Biochemist: The starting design is a 63-residue minibinder against bacterial translation initiation factor IF-3.

The target sequence is: MEKRYRVNWQIRAKDVRVIDPDGKQIGIMPLREALRKAEEYGLDLVEVAPNADPPVCRIMDYGKFKYIQSKKAQEAKRKQHAATQIKEIKLRPSTDEHDLQIKLRKIKEFLGDGHKTKVRIIFRGRELAHKEVGEGLMQRILQEVSGIGKPDYQPKFEGRQIVVMLSPLSSKG

The starting binder is: PRVVVYVFITKDENGELYLNIYIVHYDDDDDDGDEDYATVYTLPFDPGDTDDVILIIILLLLQ

Predicted structure:
């Protein structure tokens, strides 16, 4: 997504807050005066915050600014593309049958779409005295999804939770 | 449906930094406030370039 800025004669405000090329605020002045100052620097007047009152303008080389913004956008897109994505579903040992079916449907959906899915069963209070309840729930989840996903490792108890990472059996490649 | 975004930095055993973006989805039909699911994005983080974080979050939310 590329943001467009009003530059020089495109700016329509009567008064603007001006920032010099070094980032120092010069002050509020009429647009004509701001344009003259930008010309004195041999640079452009760029309306960087049009919704401010008064709008904020910065004196800069707009061509260089556009180039830098384009490079930043390309870098951000590359990082987005390289990001590792995981779906996460949380349950309690006390999760009732209705809620469990909702969660199972989501887990199956994510695995069917080719996403790694982390399942966490979070223990609170007295639930920690009955770890077998959560362990049973986890084993049931693994049975329910066995046709479309597999655990990357045996579910393990970590602090106050049981955690497993599920990988899809078929990649949508 | 409500979405809440959590952002935090982690460090691995080699000292490499990672940006973690948790996008938590809540069912707006349920007043209990329980999260429905989360989508977690993890990517390398450069501490000298924090301006990218907001843009990356926007791009992830738009896809």
């Amino acid at each position: 997504m590329e943001k467009r800025y009003r530059v020089n004669w495109q700016i329509r405000a009567k008064d603007v807050r001006v920032i010099d090329p070094d980032g120092k605020q010069i002050g509020i002045m009429p647009l004509r005066e701001a344009l003259r100052k930008a010309e004195e620097y041999g640079l452009d007047l760029v309306e960087v915050a049009p919704n401010a009152d008064p709008p904020v303008c910065r004196i800069m080389d707009y061509g260089k600014f556009k180039y830098i913004q384009s490079k930043k956008a390309q870098e951000a897109k590359r990082k987005q593309h390289a990001a590792t994505q995981i779906k996460e579903i949380k349950l309690r040992p006390s999760t009732d049958e209705h809620d469990l079916q909702i969660k199972l449907r989501k887990i199956k959906e994510f695995l069917g779409d080719g996403h790694k899915t982390k399942v966490r069963i979070i223990f609170r209070g007295r639930e920690l005295a009955h770890k077998e309840v959560g362990e049973g729930l986890m084993q049931r989840i693994l049975q329910e999804v066995s046709g479309i996903g597999k655990p990357d490792y045996q579910p393990k108890f970590e602090g106050r939770q049981i955690v497993v990472m599920l990988s899809p059996l078929s990649s949508k490649g | 449906p409500r979405v809440v975004v959590y952002v935090f930095i982690t460090k691995d055993e080699n000292g490499e930094l990672y940006l973690n973006i948790y996008i938590v989805h809540y069912d707006d039909d349920d007043d209990d406030g329980d999260e429905d699911y989360a989508t977690v994005y993890t990517l390398p983080f450069d501490p000298g370039d924090t301006d990218d974080v907001i843009l990356i979050i926007i791009l992830l939310l738009l896809q």

How does it sit?

Structural biologist: The binder's third strand pairs with a target strand, with A38, V40 and T42 making backbone hydrogen bonds to target E88, I86 and T84. The binder's helix lies along the target helix running from K72 to Q80. All structures and binding effects here are computed, with none measured experimentally.

Biochemist: What does the swap T42->Q do in the binder?

Structural biologist: T42 makes that backbone bond to target T84. The variant is predicted to bind worse, so the starting design remains the parent sequence. No reliable pose emerges, but threonine's branched side chain may favor the strand shape more than glutamine does.

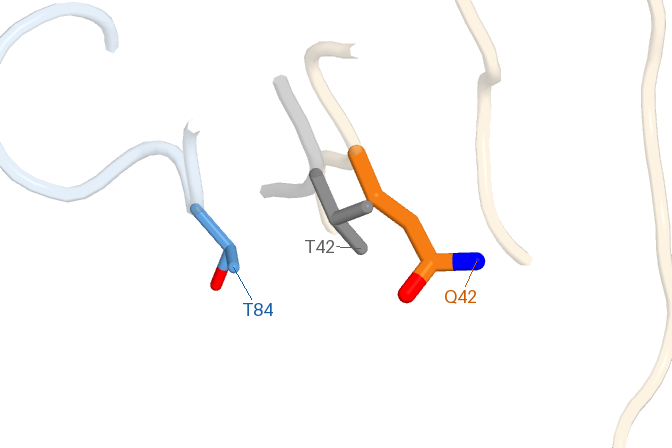
T42->Q beside target T84, with the old side chain gray, the new one orange and target residues blue. Dashes in these pictures mark polar contacts in a single prediction; the discussion ignores those that don't recur across predictions.

Biochemist: What about E35->Y together with L43->Y?

Structural biologist: Loop residue E35 forms a salt bridge with target K90 and a backbone hydrogen bond to K103, close to the like-charged E88. Strand residue L43 rests against target K79 and A83. Computed binding goes down sharply, and neither swap is kept. The pose is uncertain; losing the salt bridge and adding bulk could both contribute.

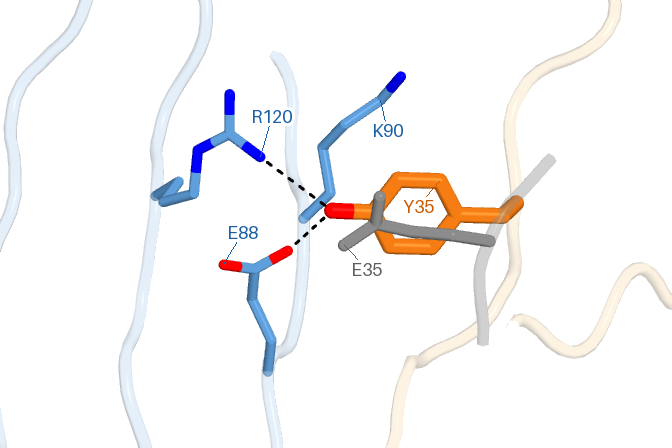
E35->Y with target E88, K90 and R120.

Biochemist: And Y41->P?

Structural biologist: Y41, in the pairing strand, lies against target A83 and Q85 and hydrogen-bonds to the latter. Proline is expected to hurt badly, so tyrosine stays. The variant cannot be placed with confidence, but proline lacks a backbone NH and probably distorts the strand, besides removing the ring.

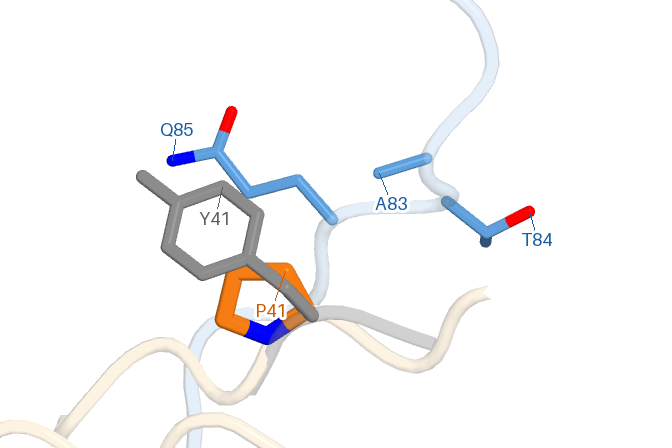
Y41->P laid onto the earlier pose, with target A83, T84 and Q85.

Biochemist: How does D36->L fare?

Structural biologist: D36, in the same strand, has a salt bridge to target K106 and a backbone hydrogen bond to K103. This variant is predicted to bind better and becomes the parent sequence. Leucine only grazes target I89, I102, K103 and K106, while binder Y37 gains contact with target I89, and binder V40 with target I86. A nonpolar side chain may suit this patch of isoleucines and lysine stems, letting the strand settle.

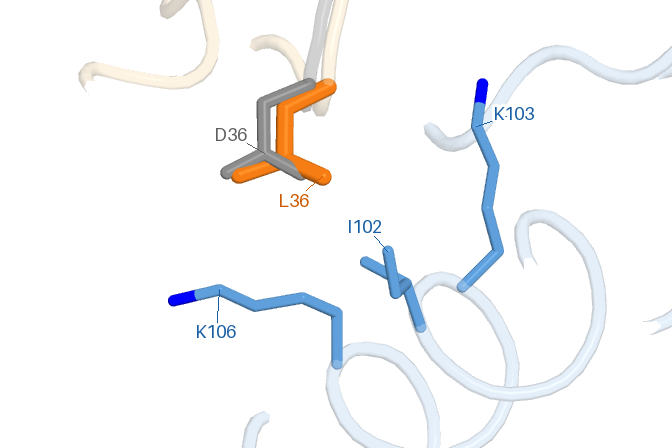
D36->L with target I102, K103 and K106.

Biochemist: What happens with L59->Y in the helix?

Structural biologist: L59 nestles among target M1, A76, K77 and Q80, with a backbone hydrogen bond to Q80. Computed binding goes down, and leucine is retained. Tyrosine keeps only target A76, and binder V40 and L55 lose contacts too. The ring is probably a poor fit for that space.

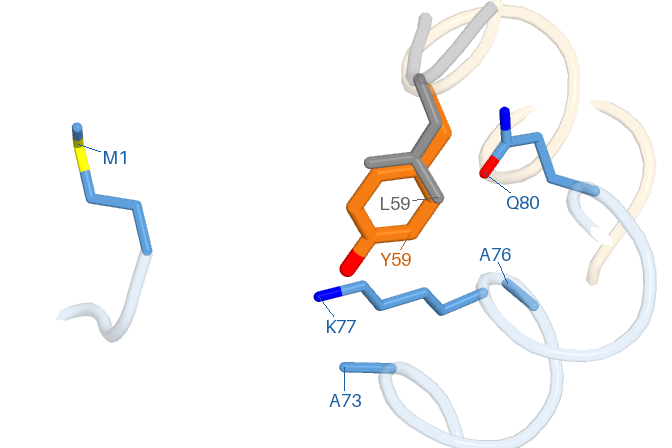
L59->Y with target M1, A73, A76, K77 and Q80.

Biochemist: And next door, I58->V?

Structural biologist: I58 leans on target M1. Predicted binding is about the same, so the parent sequence stands. Valine has no lasting target contact and binder V40 loses its packing on target I86, but binder D51 gains a salt bridge to target K72. The changes may offset, or the M1 contact may matter little.

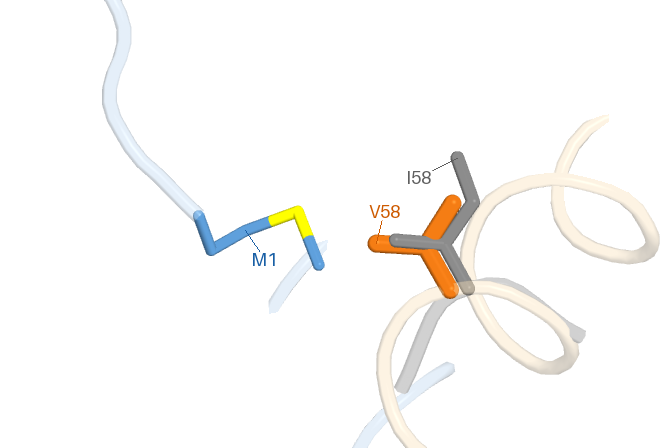
I58->V with target M1.

Biochemist: What about I56->V?

Structural biologist: Helix residue I56 sits against target A76 and K79. The swap is expected to hurt and is dropped. Valine loses steady contact, and binder Y37, Y41 and L43 each give up some packing, although binder P44 reaches target A82. The shorter side chain may let the binder shift.

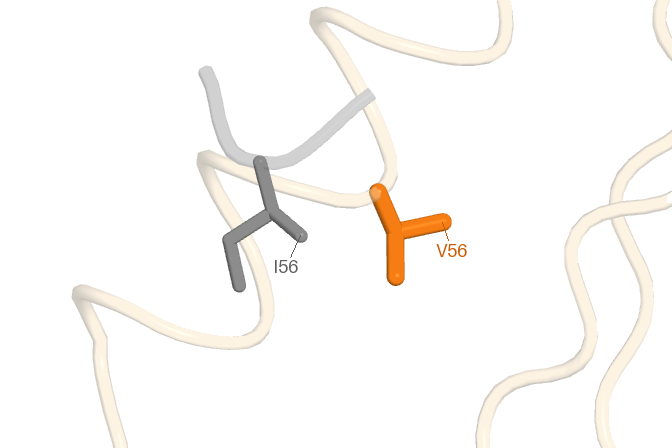
I56->V with the old binder laid onto the new pose and no target residue near enough to draw.

Biochemist: How do L43->F and D49->E do together?

Structural biologist: L43 touches target K79 and A83, while helix residue D49 pairs with target K79 near the like-charged E75. The variant is predicted to bind worse and is set aside. F43 keeps the same partners and E49 keeps the salt bridge, but binder Y41 loses its hydrogen bond to target Q85, and binder V40 and D52 lose packing. Either larger side chain could be disturbing its neighbors.

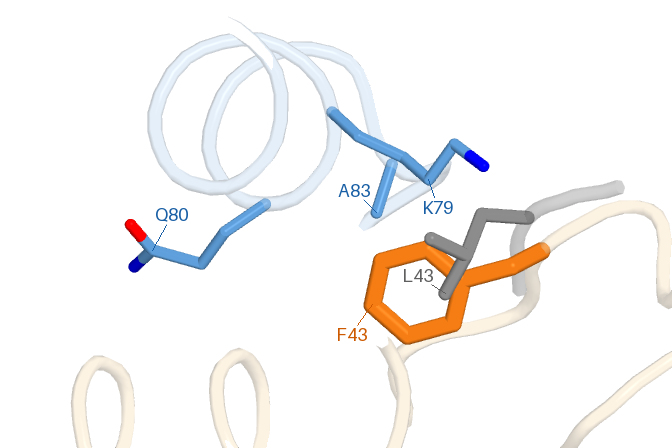
L43->F with target K79, Q80 and A83.

Biochemist: What does L62->I do?

Structural biologist: L62, at the helix's end, only brushes target M1. Computed binding goes down steeply, so leucine stays. Isoleucine makes no stable contact, binder Y41 loses target A83, and binder L43 and D49 lose interactions with target K79. The local contacts don't explain so large an effect.

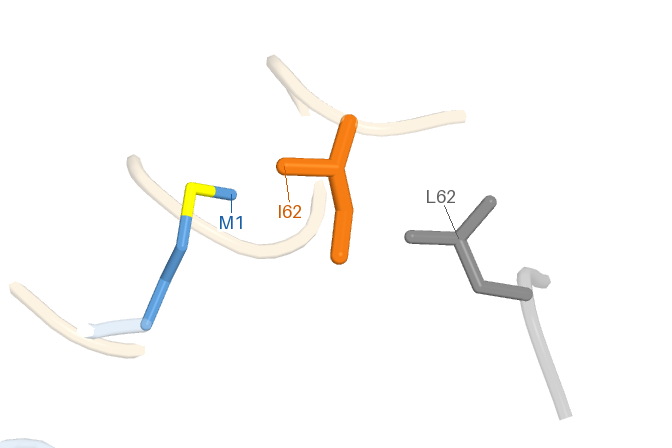
L62->I near target M1, with the old binder laid onto the new pose.

Biochemist: And L36->I?

Structural biologist: L36 lightly contacts target I89, I102, K103 and K106. Isoleucine is predicted to bind far worse and is not kept. It rests on target K106 alone, binder D34 approaches the like-charged target D99, and binder Y41, L43 and L55 lose packing. Shape seems to matter here as well as hydrophobicity, perhaps because branching near the backbone shifts the strand.

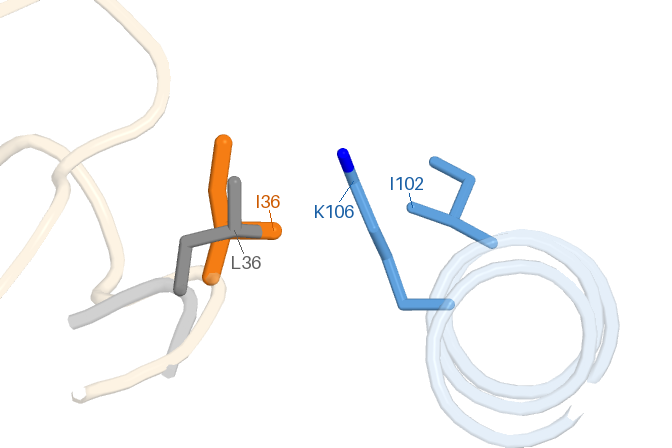
L36->I with target I102 and K106.

Biochemist: What about D52->L?

Structural biologist: D52, in the helix, lies against target K79 and forms a salt bridge with it. The swap is expected to help, and it joins L36 in the parent sequence. Leucine spreads across target K72, E75 and K79. Binder D51 gains a salt bridge to target K72, though binder L55 leaves target M1. Those long charged side chains have hydrocarbon stems, which probably give leucine a good surface.

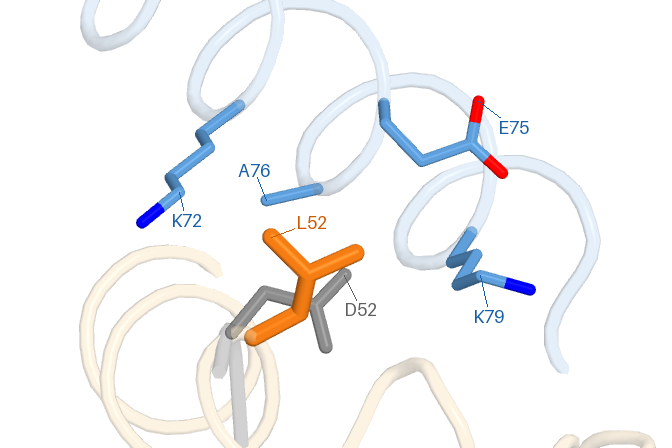
D52->L with target K72, E75, A76 and K79.

Biochemist: How about Y22->R with D30->L?

Structural biologist: Y22, on the second strand, hardly reaches target E88, and loop residue D30 has no consistent partner. Computed binding goes up, and both swaps enter the parent sequence. R22 forms a salt bridge with target E88, though near the positive R120. L30 settles on target D99, I102 and K103, and binder D29 and D31 gain backbone hydrogen bonds to target H98 and D99. Binder E35 moves off target E88, while E35 and V40 of the binder lose some packing. The charge pair, the anchored loop or both could be responsible.

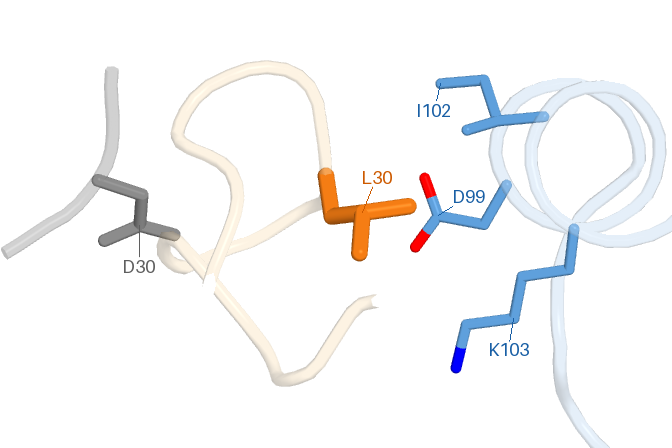
D30->L with target D99, I102 and K103, the old binder laid onto the new pose.

Biochemist: What happens with L30->I plus I56->V?

Structural biologist: L30 covers target D99, I102 and K103, and I56 meets target A76 and K79. Predicted binding is essentially unchanged, and neither swap is adopted. I30 holds target I102 and K103, and V56 keeps its partners this time. Binder D32 gains a salt bridge to target R92 as binder D49 loses its own to target K79. The cost of valine at 56 may depend on the surrounding sequence.

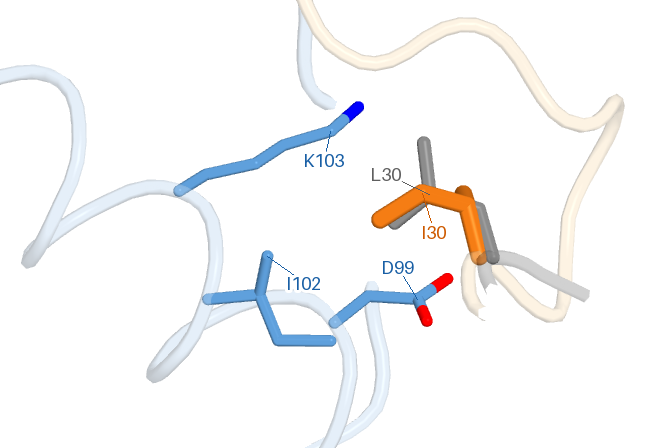
L30->I with target D99, I102 and K103.

Biochemist: And L43->Y on its own?

Structural biologist: L43 still rests on target K79 and A83. Tyrosine is expected to hurt, so the parent sequence holds. It adds contact with target Q80, but binder Y37 and D49 lose packing on target I89 and K79. As in the phenylalanine variant, a ring here may fit only at a cost elsewhere.

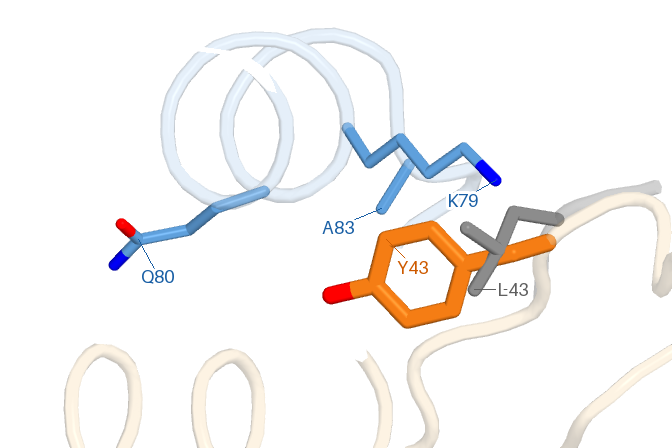
L43->Y with target K79, Q80 and A83.

Biochemist: What about L60->F with L62->Q?

Structural biologist: Late in the helix, L60 contacts target Q80 and L62 skims target M1. Computed binding stays about level, and both leucines remain. The new residues keep those same contacts, while binder D49 switches its salt bridge from target K79 to K72. Since glutamine is tolerated in this pair, position 62 may not need to be hydrophobic.

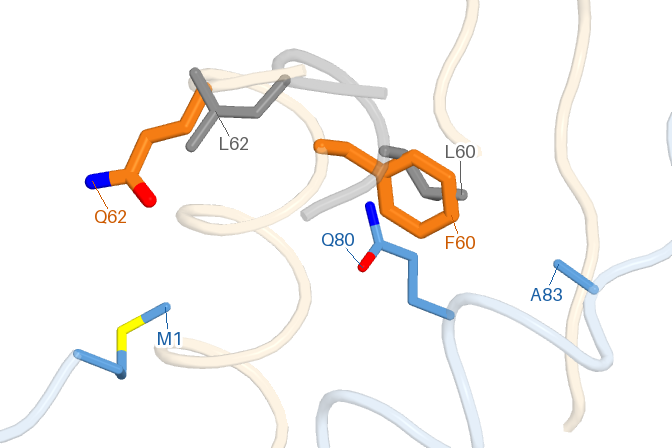
L60->F and L62->Q with target M1, Q80 and A83.

Biochemist: How does D51->N fare?

Structural biologist: Helix residue D51 forms a salt bridge with target K72. The variant is predicted to bind worse, so aspartate stays. Asparagine finds no steady partner, binder Y41 and L43 lose packing, and contacts around binder D31 rearrange. The two side chains are similar in size, which points to the lost charge.

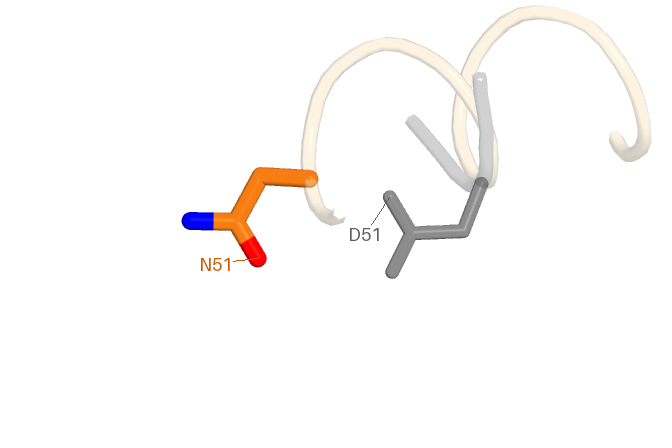
D51->N with the old binder laid onto the new pose and no target residue within drawing range.

Biochemist: And T42->H with I58->F?

Structural biologist: T42 pairs with the backbone of target T84, and I58 touches target M1. Computed binding goes down, and the pair is dropped. H42 loses the backbone bond and scarcely meets T84, F58 has no lasting contact, and binder Y41 and L43 lose packing. Frayed strand pairing would fit the earlier glutamine result, but phenylalanine may contribute.

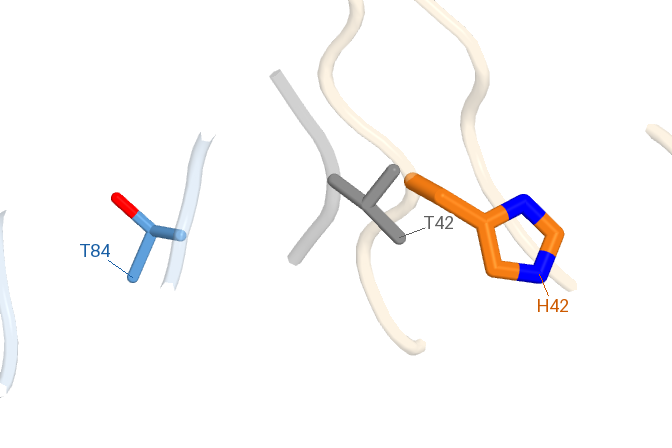
T42->H with target T84.

Biochemist: What do Y41->W and L59->T do?

Structural biologist: Y41 lies on target A83 and Q85, and L59 on target M1, A76, K77 and Q80. Together the swaps are expected to hurt, and neither is carried forward. Tryptophan keeps tyrosine's partners, whereas threonine only just reaches Q80, and binder D49 and L52 lose packing on target K79. Losing leucine's broad contact is the likelier cause, though it isn't isolated.

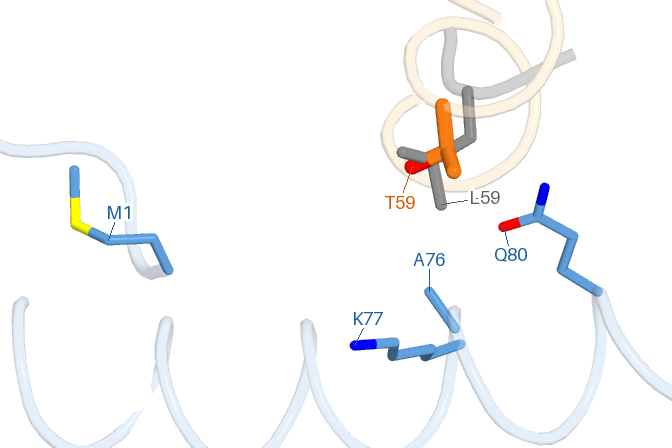
L59->T with target M1, A76, K77 and Q80.

Biochemist: What about L30->V?

Structural biologist: L30 lies across target D99, I102 and K103. Predicted binding hardly moves, so leucine stays. Valine touches the same residues more lightly; binder E35 gains packing on target K90, while binder Y37 and D49 lose some. This loop position seems to accept several aliphatic shapes.

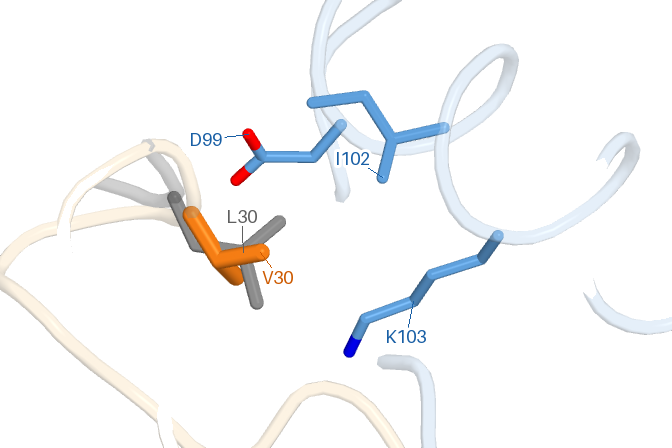
L30->V with target D99, I102 and K103.

Biochemist: Which design comes out best overall?

Structural biologist: The one carrying Y22->R, D30->L, D36->L and D52->L. It is predicted to bind far better than the start, with a confidently modelled interface.

Its sequence is: PRVVVYVFITKDENGELYLNIRIVHYDDDLDDGDELYATVYTLPFDPGDTDLVILIIILLLLQ

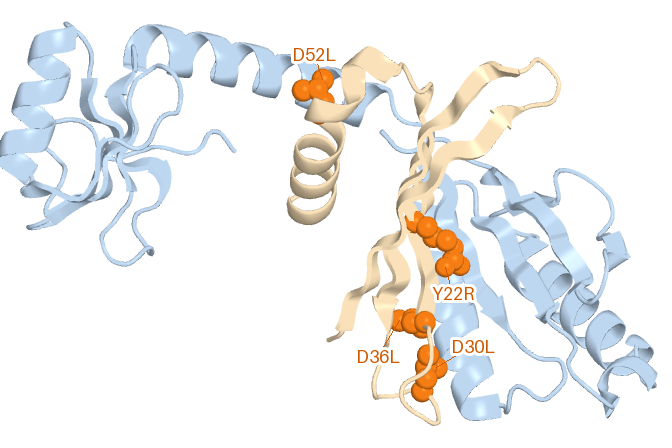
The final complex, with the target pale blue, the binder pale orange and side chains that differ from the start as orange spheres.

Biochemist: So what does this target want from a binder?

Structural biologist: The predictions favor a strand that pairs through binder A38, V40 and T42, with threonine at 42. Along it, binder Y37 covers target I89, K106 and F110, and binder Y41 covers target A83 and Q85. Against the target helix they favor aliphatic side chains: leucine at binder 43, 52 and 59, with isoleucine the safer choice at 56. Near target I102 to K106, they favor leucine specifically at binder 36, and leucine, isoleucine or valine at 30.

A charged target surface can evidently suit nonpolar partners, since leucine improves computed binding over salt-bridging aspartates at 36 and 52. Charge still appears useful at binder D51, facing target K72, and possibly at binder R22, facing target E88. The predictions argue against proline in the pairing strand, aromatic rings at 43 or 59, and isoleucine at 36 or 62.